# Engineering an antibody Fv against an XRE family transcriptional regulator

The target is a DNA-binding XRE family transcriptional regulator from Eubacteriales.

Target sequence: MDKININYVEIGNRIRTAREAQGLTQEEASEKCDITTAFYGNIERGDRKMSVETLFKISIGLGVSADTLLFGKVSQKSEEALRLLLGIQGKVDEKQFEKYLLIIKNIATIIERL

Starting Fv, numbered sequentially along each chain: VH: QITLKESGPTLVKPTQTLTLTCTFSGFSLSRRGLSFSWIRQPPGKALEWLASIDSNDKKNNNPSLKSRLTVTKDTSKNQVVLTMTNMDPVDTATYYCARILPVAYGGLVFHVWGQGTLVTVSS VL: DIQMTQSPSSLSTSVGDRVTITCRASQGVSNYLAWYQQKPGKAPKLLIYAAFLLKSGVASRFSGSGSGTDFTFTISSLQPEDVATYFCQQSYGGTATFGQGTKLEIK

Co-folded model of the target and the binder:
């Protein structure tokens, strides 16, 4: 439980991508998310941790699933491949498992850029 | 910080057509993303949703009142207009305009309301 | 057509008490449910949307829960300014239907 580090910069980048895909300013997006524009800007930059409530507000406001914001866009086939790789959990210690999760997240990020 | 104000007649005779205007203003006014509804409340009774118009001028009327209602929007005048035909004493109510919360998921949620205007229908 | 049934129709309780109001939809509305406060002579005020999300600027003593057909609204500690009528409203399917309301009074 205490071995998962949330990358708020990556989440913020996905939130910014969703906003820009809709042609919204930060002011317009913060209104849709029912949070202040200053707080929204900090979230996009990864400068503030967000509550689950705030994550849900952003999901509802921008029309992007919380799952996509947390983990990025993965196809069903890609998700199944990731689940298979994660299925080796229990054969490695927690420190090694955390490294595998980080590697998988970085690969997903590279794929989105292609 | 959008504000809304309803205007129009306060007394209407049976069978007449009611026209109400909602004037909106505020800092973040944009033609994009502004969606509005009309809601009424008979004295001492529950709220009843009447009609909505979204940012693309798509209209949706309460099915129970369907042919009686017309809603239009003129963003150049900052106005939303409700027309309701064939008024009857049972239509006596406070009429509100409201801005729909601009969420992608969530349906018709009304986060900014006008003060309301009482319309009485009697001979 | 989705009907909303609120319970109780009225409630009288003391300052500091926990208040619970329930709302039932005639069919599933997922989490598309809002709660409003209305004081006499005033327009409704949105408190909660999406069943549990607190509208910005609303006091944290207000909360909501539930999904599907059964929803609960709670005031954790009643304050004198909370005397009002409270309404639930489904926002599912491109329509809106309001409950009859619960009138909240202080003993």
């Amino acid at each position: 439980m205490d071995k998962i580090n949330i990358n708020y910069v990556e989440i913020g980048n996905r939130i910014r991508t969703a906003r820009e895909a809709q042609g919204l300013t930060q002011e317009e997006a913060s209104e849709k998310c029912d949070i202040t524009t200053a707080f929204y800007g900090n979230i996009e930059r990864g400068d503030r941790k967000m509550s689950v409530e705030t994550l849900f507000k952003i999901s509802i406001g921008l029309g992007v699933s919380a799952d996509t914001l947390l983990f990025g866009k993965v196809s069903q086939k890609s998700e199944e491949a990731l689940r298979l790789l994660l299925g080796i959990q229990g054969k490695v210690d927690e420190k090694q498992f955390e490294k595998y999760l980080l590697i998988i997240k970085n690969i997903a990020t590279i794929i989105e850029r292609l | 910080q959008i504000t809304l104000k309803e205007s129009g007649p306060t007394l209407v005779k049976p069978t007449q057509t009611l026209t109400l205007t909602c004037t909106f203003s505020g800092f973040s006014l944009s033609r994009r993303g502004l969606s509005f509804s009309w809601i009424r409340q008979p004295p001492g009774k529950a709220l009843e949703w009447l009609a909505s118009i979204d940012s693309n001028d798509k209209k949706n009327n309460n099915p129970s009142l369907k042919s009686r209602l017309t809603v239009t929007k003129d963003t150049s005048k900052n106005q939303v207009v409700l027309t309701m035909t064939n008024m009857d004493p049972v239509d006596t109510a406070t009429y509100y305009c409201a801005r729909i919360l601009p969420v992608a998921y969530g349906g018709l949620v009304f986060h900014v309301w006008g003060q309301g205007t009482l319309v009485t229908v009697s001979s | 057509d989705i009907q909303m049934t609120q319970s109780p129709s009225s409630l009288s309780t003391s300052v500091g008490d926990r208040v619970t109001i329930t709302c039932r939809a005639s069919q599933g509305v997922s989490n598309y449910l809002a709660w409003y406060q209305q004081k006499p002579g005033k327009a409704p005020k949105l408190l909660i949307y999406a069943a549990f999300l607190l509208k910005s600027g609303v006091a944290s003593r207000f909360s909501g829960s539930g999904s599907g057909t059964d929803f609960t609204f709670t005031i954790s500690s009643l304050q004198p300014e909370d005397v009002a009528t409270y309404f639930c409203q489904q926002s599912y399917g491109g329509t809106a239907t309001f409950g009859q309301g619960t009138k909240l009074e202080i003993k």

All structures and binding outcomes here are computed predictions, not measurements.

## Heavy-chain V103P

The heavy-chain V103P mutant has diminished predicted binding. V103, in CDR-H3, rests against target I60 and G61, whereas the proline candidate cannot be placed reliably on the target. Proline restricts the backbone and removes its amide hydrogen, which may distort the loop. The starting design remains the parent, the best design so far, on which the next candidate is built.

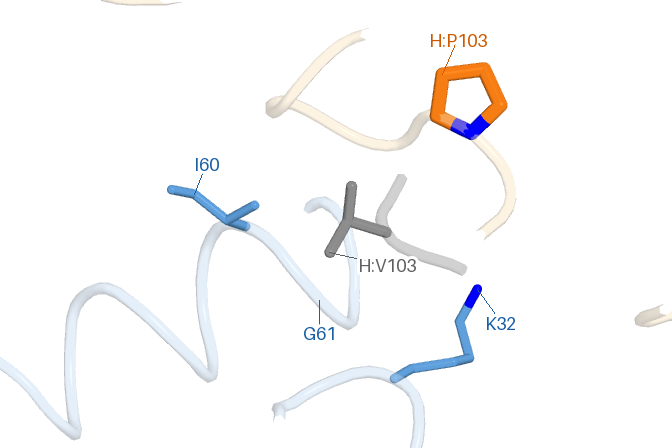
Heavy-chain V103P laid onto the parent's pose, with the old side chain gray, the new one orange, and target K32, I60 and G61 blue. These views use one predicted model apiece and draw its polar contacts as dashes; the description keeps to bonds found in a majority of the models.

## Heavy-chain A104S with light-chain K55H and S56Y

Swapping in heavy-chain A104S and light-chain K55H and S56Y is predicted to leave an about equally good binder. The pose shifts, and heavy-chain S104 hydrogen-bonds to the backbone of target I60, replacing alanine's backbone-to-backbone bond. In CDR-L2, H55 trades a salt bridge to target D34 for a hydrogen bond, while Y56 keeps its hold on D34 and also reaches target T36. Gains and losses may cancel, and the parent stays.

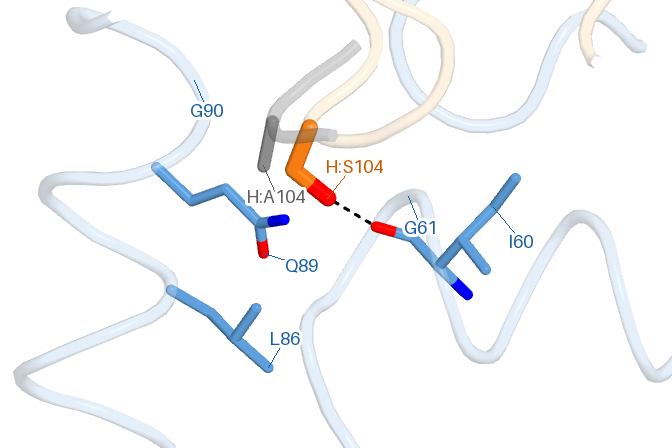
Heavy-chain A104S near target I60 and G61, with the parent laid onto the new pose.

## Heavy-chain P102R and Y105E with light-chain S56G

Combining heavy-chain P102R and Y105E with light-chain S56G appears to impair modelled binding. In the parent, heavy-chain P102 lies against target E31 and K32, heavy-chain Y105 against target I60 and G63, and light-chain S56 against target D34. No dependable pose emerges for the candidate. Placing charges at packing positions may be costly, but no single change can be blamed, and none is kept.

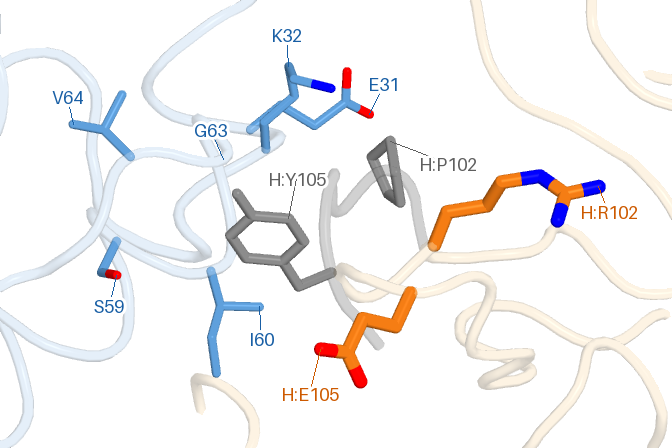
Heavy-chain Y105E and P102R laid onto the parent's pose, near target E31, K32, I60 and G63.

## Light-chain Y49D

Given light-chain Y49D, the Fv is expected to bind far worse. This framework tyrosine touches target D34 and hydrogen-bonds to it. Aspartate removes the ring and would put a negative charge beside another, a plausible reason why the candidate has no convincing placement. The parent is unchanged.

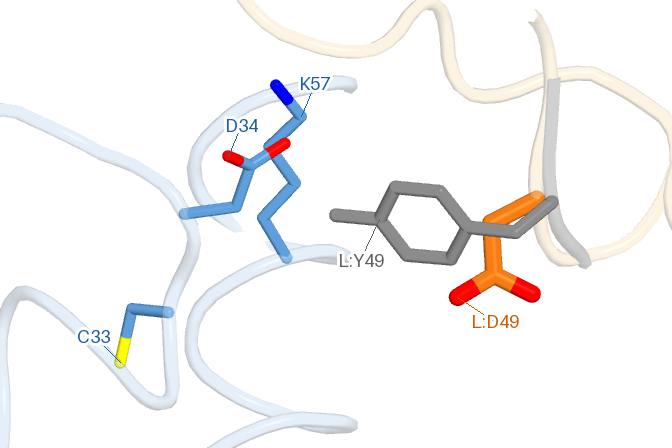
Light-chain Y49D laid onto the parent's pose, near target C33, D34 and K57.

## Heavy-chain Y105I

With heavy-chain Y105I, the predicted interaction is reinforced. Isoleucine gives up tyrosine's hydrogen bond to the backbone of target G63 but keeps the backbone pairing with target I60 and the packing against both. A compact hydrophobic side chain seems sufficient here. Elsewhere, heavy-chain S30 gains packing and a hydrogen bond with target E28, while light-chain Y49 loses its bond to target D34. This candidate becomes the parent.

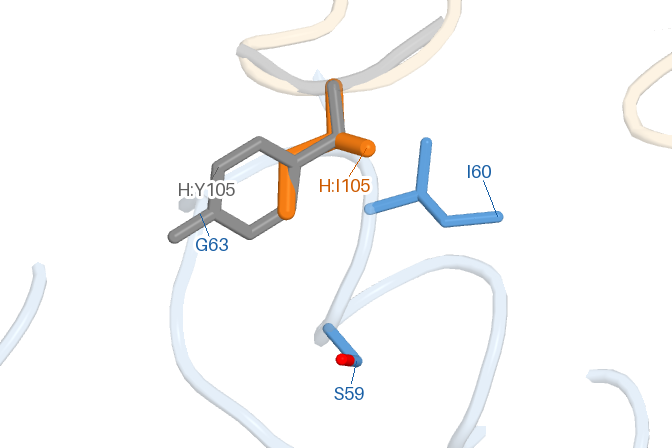
Heavy-chain Y105I near target S59, I60 and G63, with the earlier Fv laid onto the new pose.

## Heavy-chain S30D with light-chain A50G and F52M

If heavy-chain S30D and light-chain A50G and F52M are introduced, the computed verdict is severe impairment. The candidate's pose is uncertain, so only the old contacts offer clues. Aspartate in CDR-H1 may repel target E28, the serine's partner. In CDR-L2, the changes remove a methyl group that grazes target I60 and a ring that meets target F56. All three are discarded.

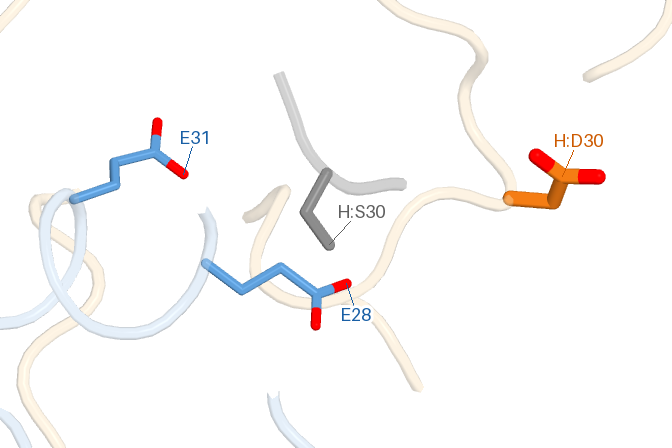
Heavy-chain S30D laid onto the parent's pose, near target E28 and E31.

## Heavy-chain R99E

The heavy-chain R99E mutant shows diminished binding in the prediction. R99, in CDR-H3, forms a salt bridge with target E31. Reversing the charge probably turns attraction into repulsion, and the candidate finds no reliable pose. Arginine stays.

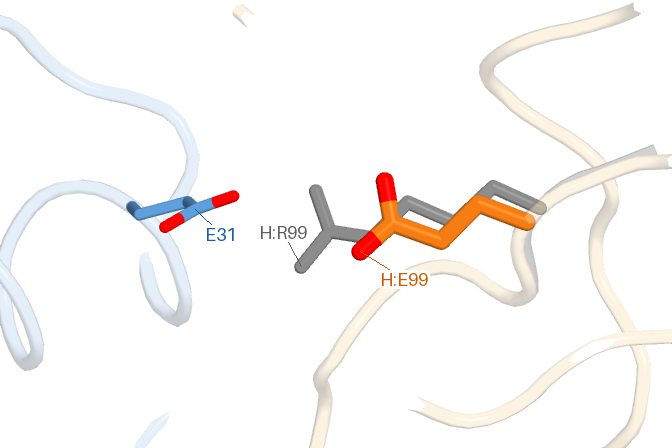
Heavy-chain R99E beside target E31.

## Heavy-chain G33F and A104S

Swapping in heavy-chain G33F and A104S yields a stronger predicted binder. In CDR-H1, where glycine makes no lasting contact, F33 lies against target L24, E28 and K32, presumably using the carbon stems of the charged residues. Heavy-chain S104 retains the backbone pairing with target I60 and G61, adds hydrogen bonds to target K32 and the G61 backbone, and touches target L62.

Light-chain S56 also gains a hydrogen bond to target D34, while light-chain Y49 loses packing on target K57. Both changes add contacts, so the credit cannot be divided. Both pass into the new parent.

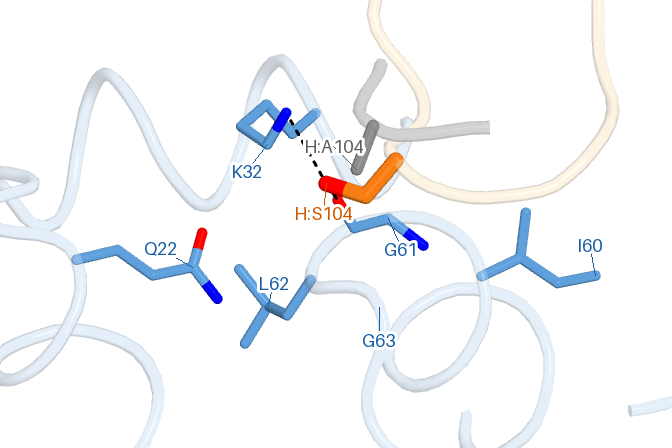
Heavy-chain A104S among target K32, I60, G61 and L62.

## Heavy-chain P102L, I105Y and V109T

Heavy-chain P102L, I105Y and V109T together appear to impair computed binding greatly. The pose shifts, and L102 meets target I60 instead of E31 and K32. Y105 still touches I60 but lacks the backbone pairing, and position 109 stays out of steady contact. Heavy-chain S104 also loses bonds to target K32 and I60. New contacts from heavy-chain L101 and light-chain Y49 apparently cannot offset the unseating of CDR-H3. The parent is retained.

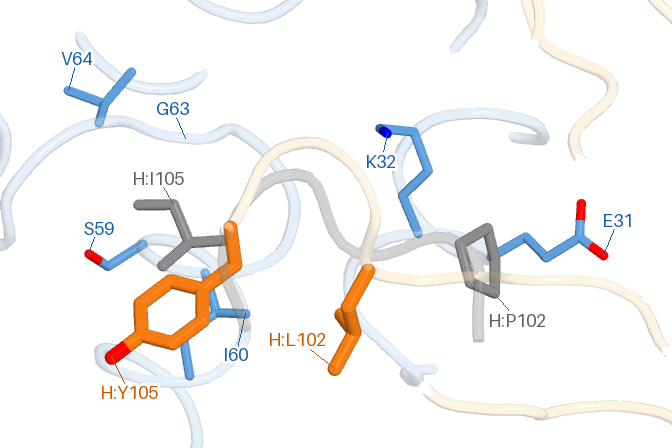
Heavy-chain I105Y and P102L near target E31, K32, I60 and G63.

## Heavy-chain V103A and H111D with light-chain Y32R

Given heavy-chain V103A and H111D and light-chain Y32R, the Fv is predicted to bind worse. Where valine packs against target I60 and G61, alanine only brushes target K32 and I60. Heavy-chain D111 brings a negative charge near target E31, and light-chain position 32 has no stable contact before or after. The pose moves, and heavy-chain P102, S104 and I105 lose backbone hydrogen bonds. Lost bulk at position 103 may loosen the loop, though that change is not isolated. The candidate is dropped.

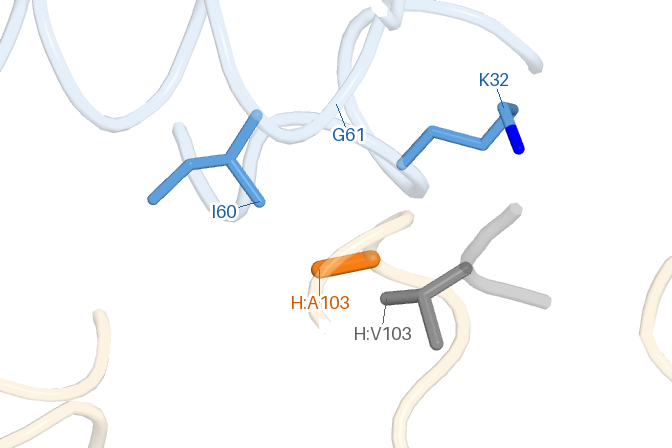
Heavy-chain V103A near target K32, I60 and G61.

## Heavy-chain S28K with light-chain F52N and L54D

With heavy-chain S28K and light-chain F52N and L54D, the modelled interaction is badly undermined. In the parent, heavy-chain S28 scarcely reaches target E31, light-chain F52 leans on target F56, and the light-chain L54 backbone bonds to target E53 and K57. The candidate cannot be positioned with confidence. Losing the aromatic ring and adding an acid near E53 are both plausible causes. None of the changes is kept.

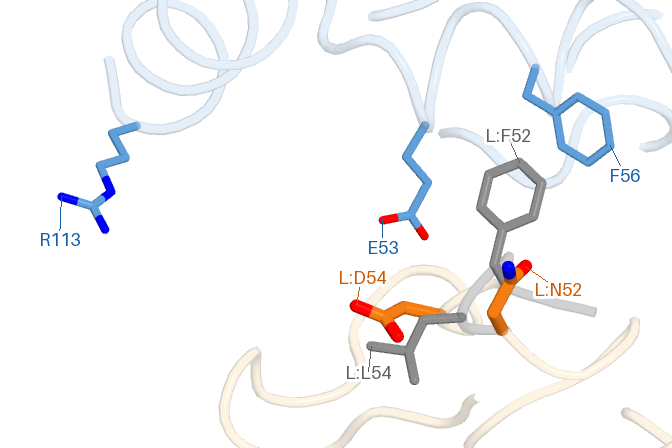
Light-chain L54D and F52N with target E53, F56 and R113.

## Heavy-chain L101M and V103L with light-chain Y49F

If heavy-chain L101M and V103L and light-chain Y49F are introduced, the predicted verdict is improvement. In CDR-H3, M101 reaches target D34 where leucine has no steady partner, and L103 holds target I60 while releasing G61. Light-chain F49 settles against target D34, K57 and I60, replacing tyrosine's glancing contacts, and light-chain L53 also gains contact with I60. Broader packing probably explains the gain, and the three changes enter the parent together.

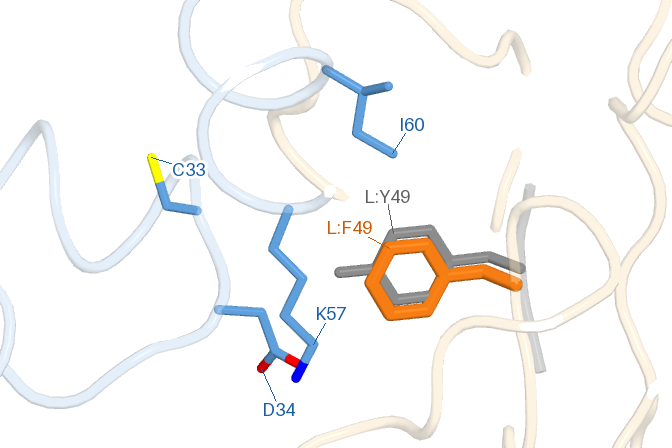
Light-chain Y49F among target C33, D34, K57 and I60.

## Heavy-chain H111D with light-chain Y32W and S56K

The mutant carrying heavy-chain H111D and light-chain Y32W and S56K has enhanced predicted binding. In CDR-L1, the larger ring of W32 reaches target I60. Light-chain K56 loses serine's side-chain hydrogen bond to target D34 but keeps the backbone bond and lies along target D34 and I35, where a positive charge should be welcome. Among other adjustments, light-chain S30 gains a hydrogen bond to target N106, and light-chain L54 loses its bond to target E53.

Heavy-chain D111 again sits near the like-charged target E31, so it may be tolerated rather than helpful. All three changes are carried forward.

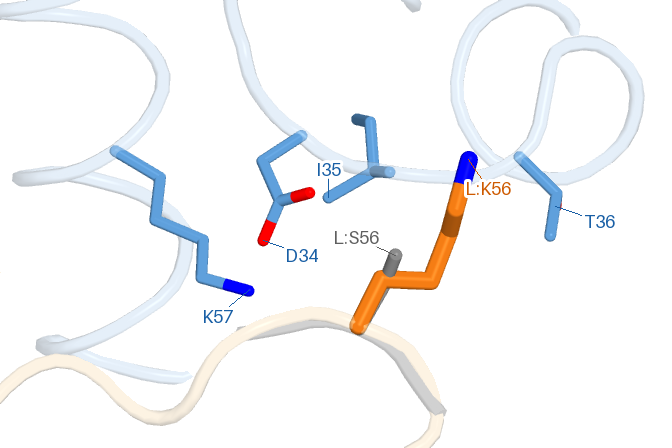
Light-chain S56K near target D34, I35, T36 and K57, with the earlier Fv laid onto the new pose.

## Heavy-chain L103Y with light-chain S30Q and G93A

Swapping in heavy-chain L103Y and light-chain S30Q and G93A is expected to leave a weaker binder. Tyrosine still contacts target I60, but glutamine loses serine's bond to target N106, and position 93 in CDR-L3 remains without a steady partner. Heavy-chain S30 and R32 lose their bonds to target E28, and heavy-chain M101 its packing on target D34. These scattered losses may account for the result. The parent stands.

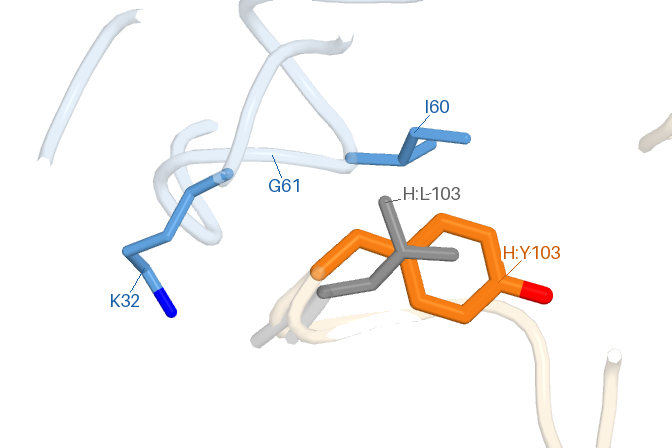
Heavy-chain L103Y near target K32, I60 and G61.

## Heavy-chain K58Y and L103I with light-chain S30W

Heavy-chain K58Y and L103I with light-chain S30W appear to impair predicted binding. Position 58, in CDR-H2, makes no lasting contact either way, and heavy-chain I103 touches target I60 and G61. However, light-chain W30 forfeits the bond to target N106 and the pose shifts. Heavy-chain R32 loses its salt bridge to target E28, and light-chain F49 its packing on I60. As in the previous candidate, light-chain 30 and heavy-chain 103 change together, so their effects cannot be separated. The parent is kept.

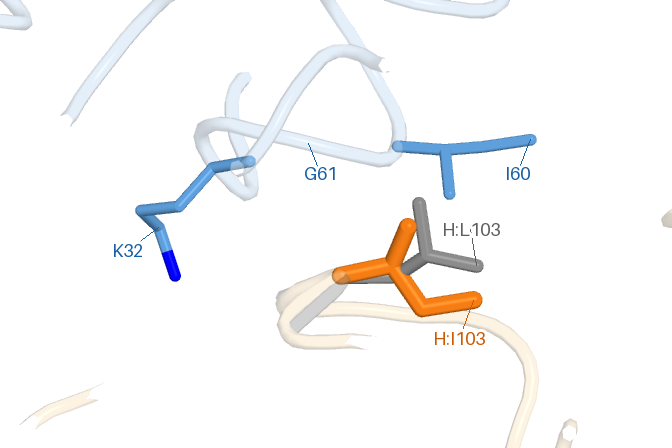
Heavy-chain L103I near target K32, I60 and G61, with the parent laid onto the new pose.

## Light-chain F49Y

If light-chain F49Y is introduced, the computed verdict is essentially no change. Tyrosine hydrogen-bonds to target D34 and still packs against target D34 and I60, but not K57, while light-chain S30 loses its bond to target N106. Alongside Y49D, this suggests that the ring matters more than the hydroxyl. It also hints that the earlier gain involving Y49F owes much to the accompanying heavy-chain changes. Phenylalanine stays.

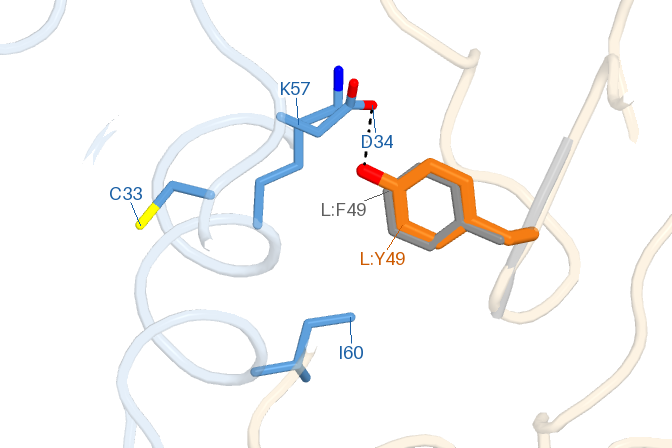
Light-chain F49Y among target C33, D34, K57 and I60.

## The final design

The best design carries heavy-chain G33F, L101M, V103L, A104S, Y105I and H111D, with light-chain Y32W, Y49F and S56K. It is predicted to bind far better than the starting Fv, and its interface is modelled with confidence.

Final Fv: VH: QITLKESGPTLVKPTQTLTLTCTFSGFSLSRRFLSFSWIRQPPGKALEWLASIDSNDKKNNNPSLKSRLTVTKDTSKNQVVLTMTNMDPVDTATYYCARIMPLSIGGLVFDVWGQGTLVTVSS VL: DIQMTQSPSSLSTSVGDRVTITCRASQGVSNWLAWYQQKPGKAPKLLIFAAFLLKKGVASRFSGSGSGTDFTFTISSLQPEDVATYFCQQSYGGTATFGQGTKLEIK

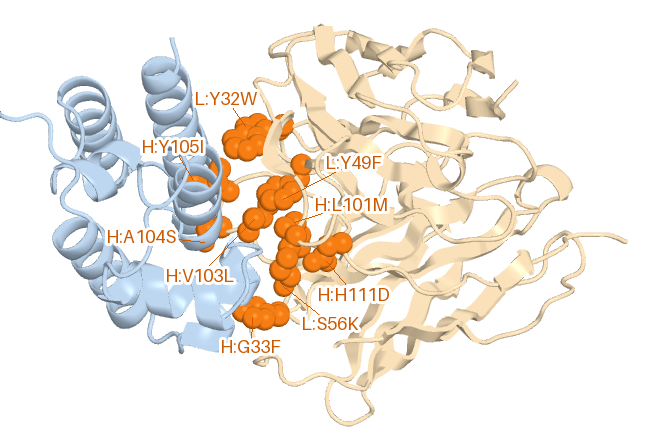
The whole final complex, with the target pale blue, the Fv pale orange, and side chains that differ from the start as orange spheres.

## What this target wants from a binder

The predictions favor hydrophobic side chains around target I60: leucine at heavy-chain 103, isoleucine at heavy-chain 105, tryptophan at light-chain 32, and phenylalanine or tyrosine at light-chain 49. They also favor a CDR-H3 whose backbone pairs with target I60 and G61, with heavy-chain P102 and the small, polar S104 holding target K32. Heavy-chain F33 and M101 extend the packing over target E28, E31, K32 and D34, while light-chain F52 and L53 cover target F56.

The target's acidic residues are best met by positive charges or hydrogen-bond donors: heavy-chain S30 and R32 for E28, heavy-chain R99 for E31, and light-chain K55 and K56 for D34. Serine at light-chain 30 appears to suit target N106.

The clearest things to avoid, each predicted to weaken binding on its own, are aspartate at light-chain 49, glutamate at heavy-chain 99 and proline at heavy-chain 103. Preferences drawn from combined changes are less certain, but they argue against acids at heavy-chain 30 and 105 or light-chain 54, shrinking heavy-chain 103, replacing heavy-chain P102, and removing the ring of light-chain F52.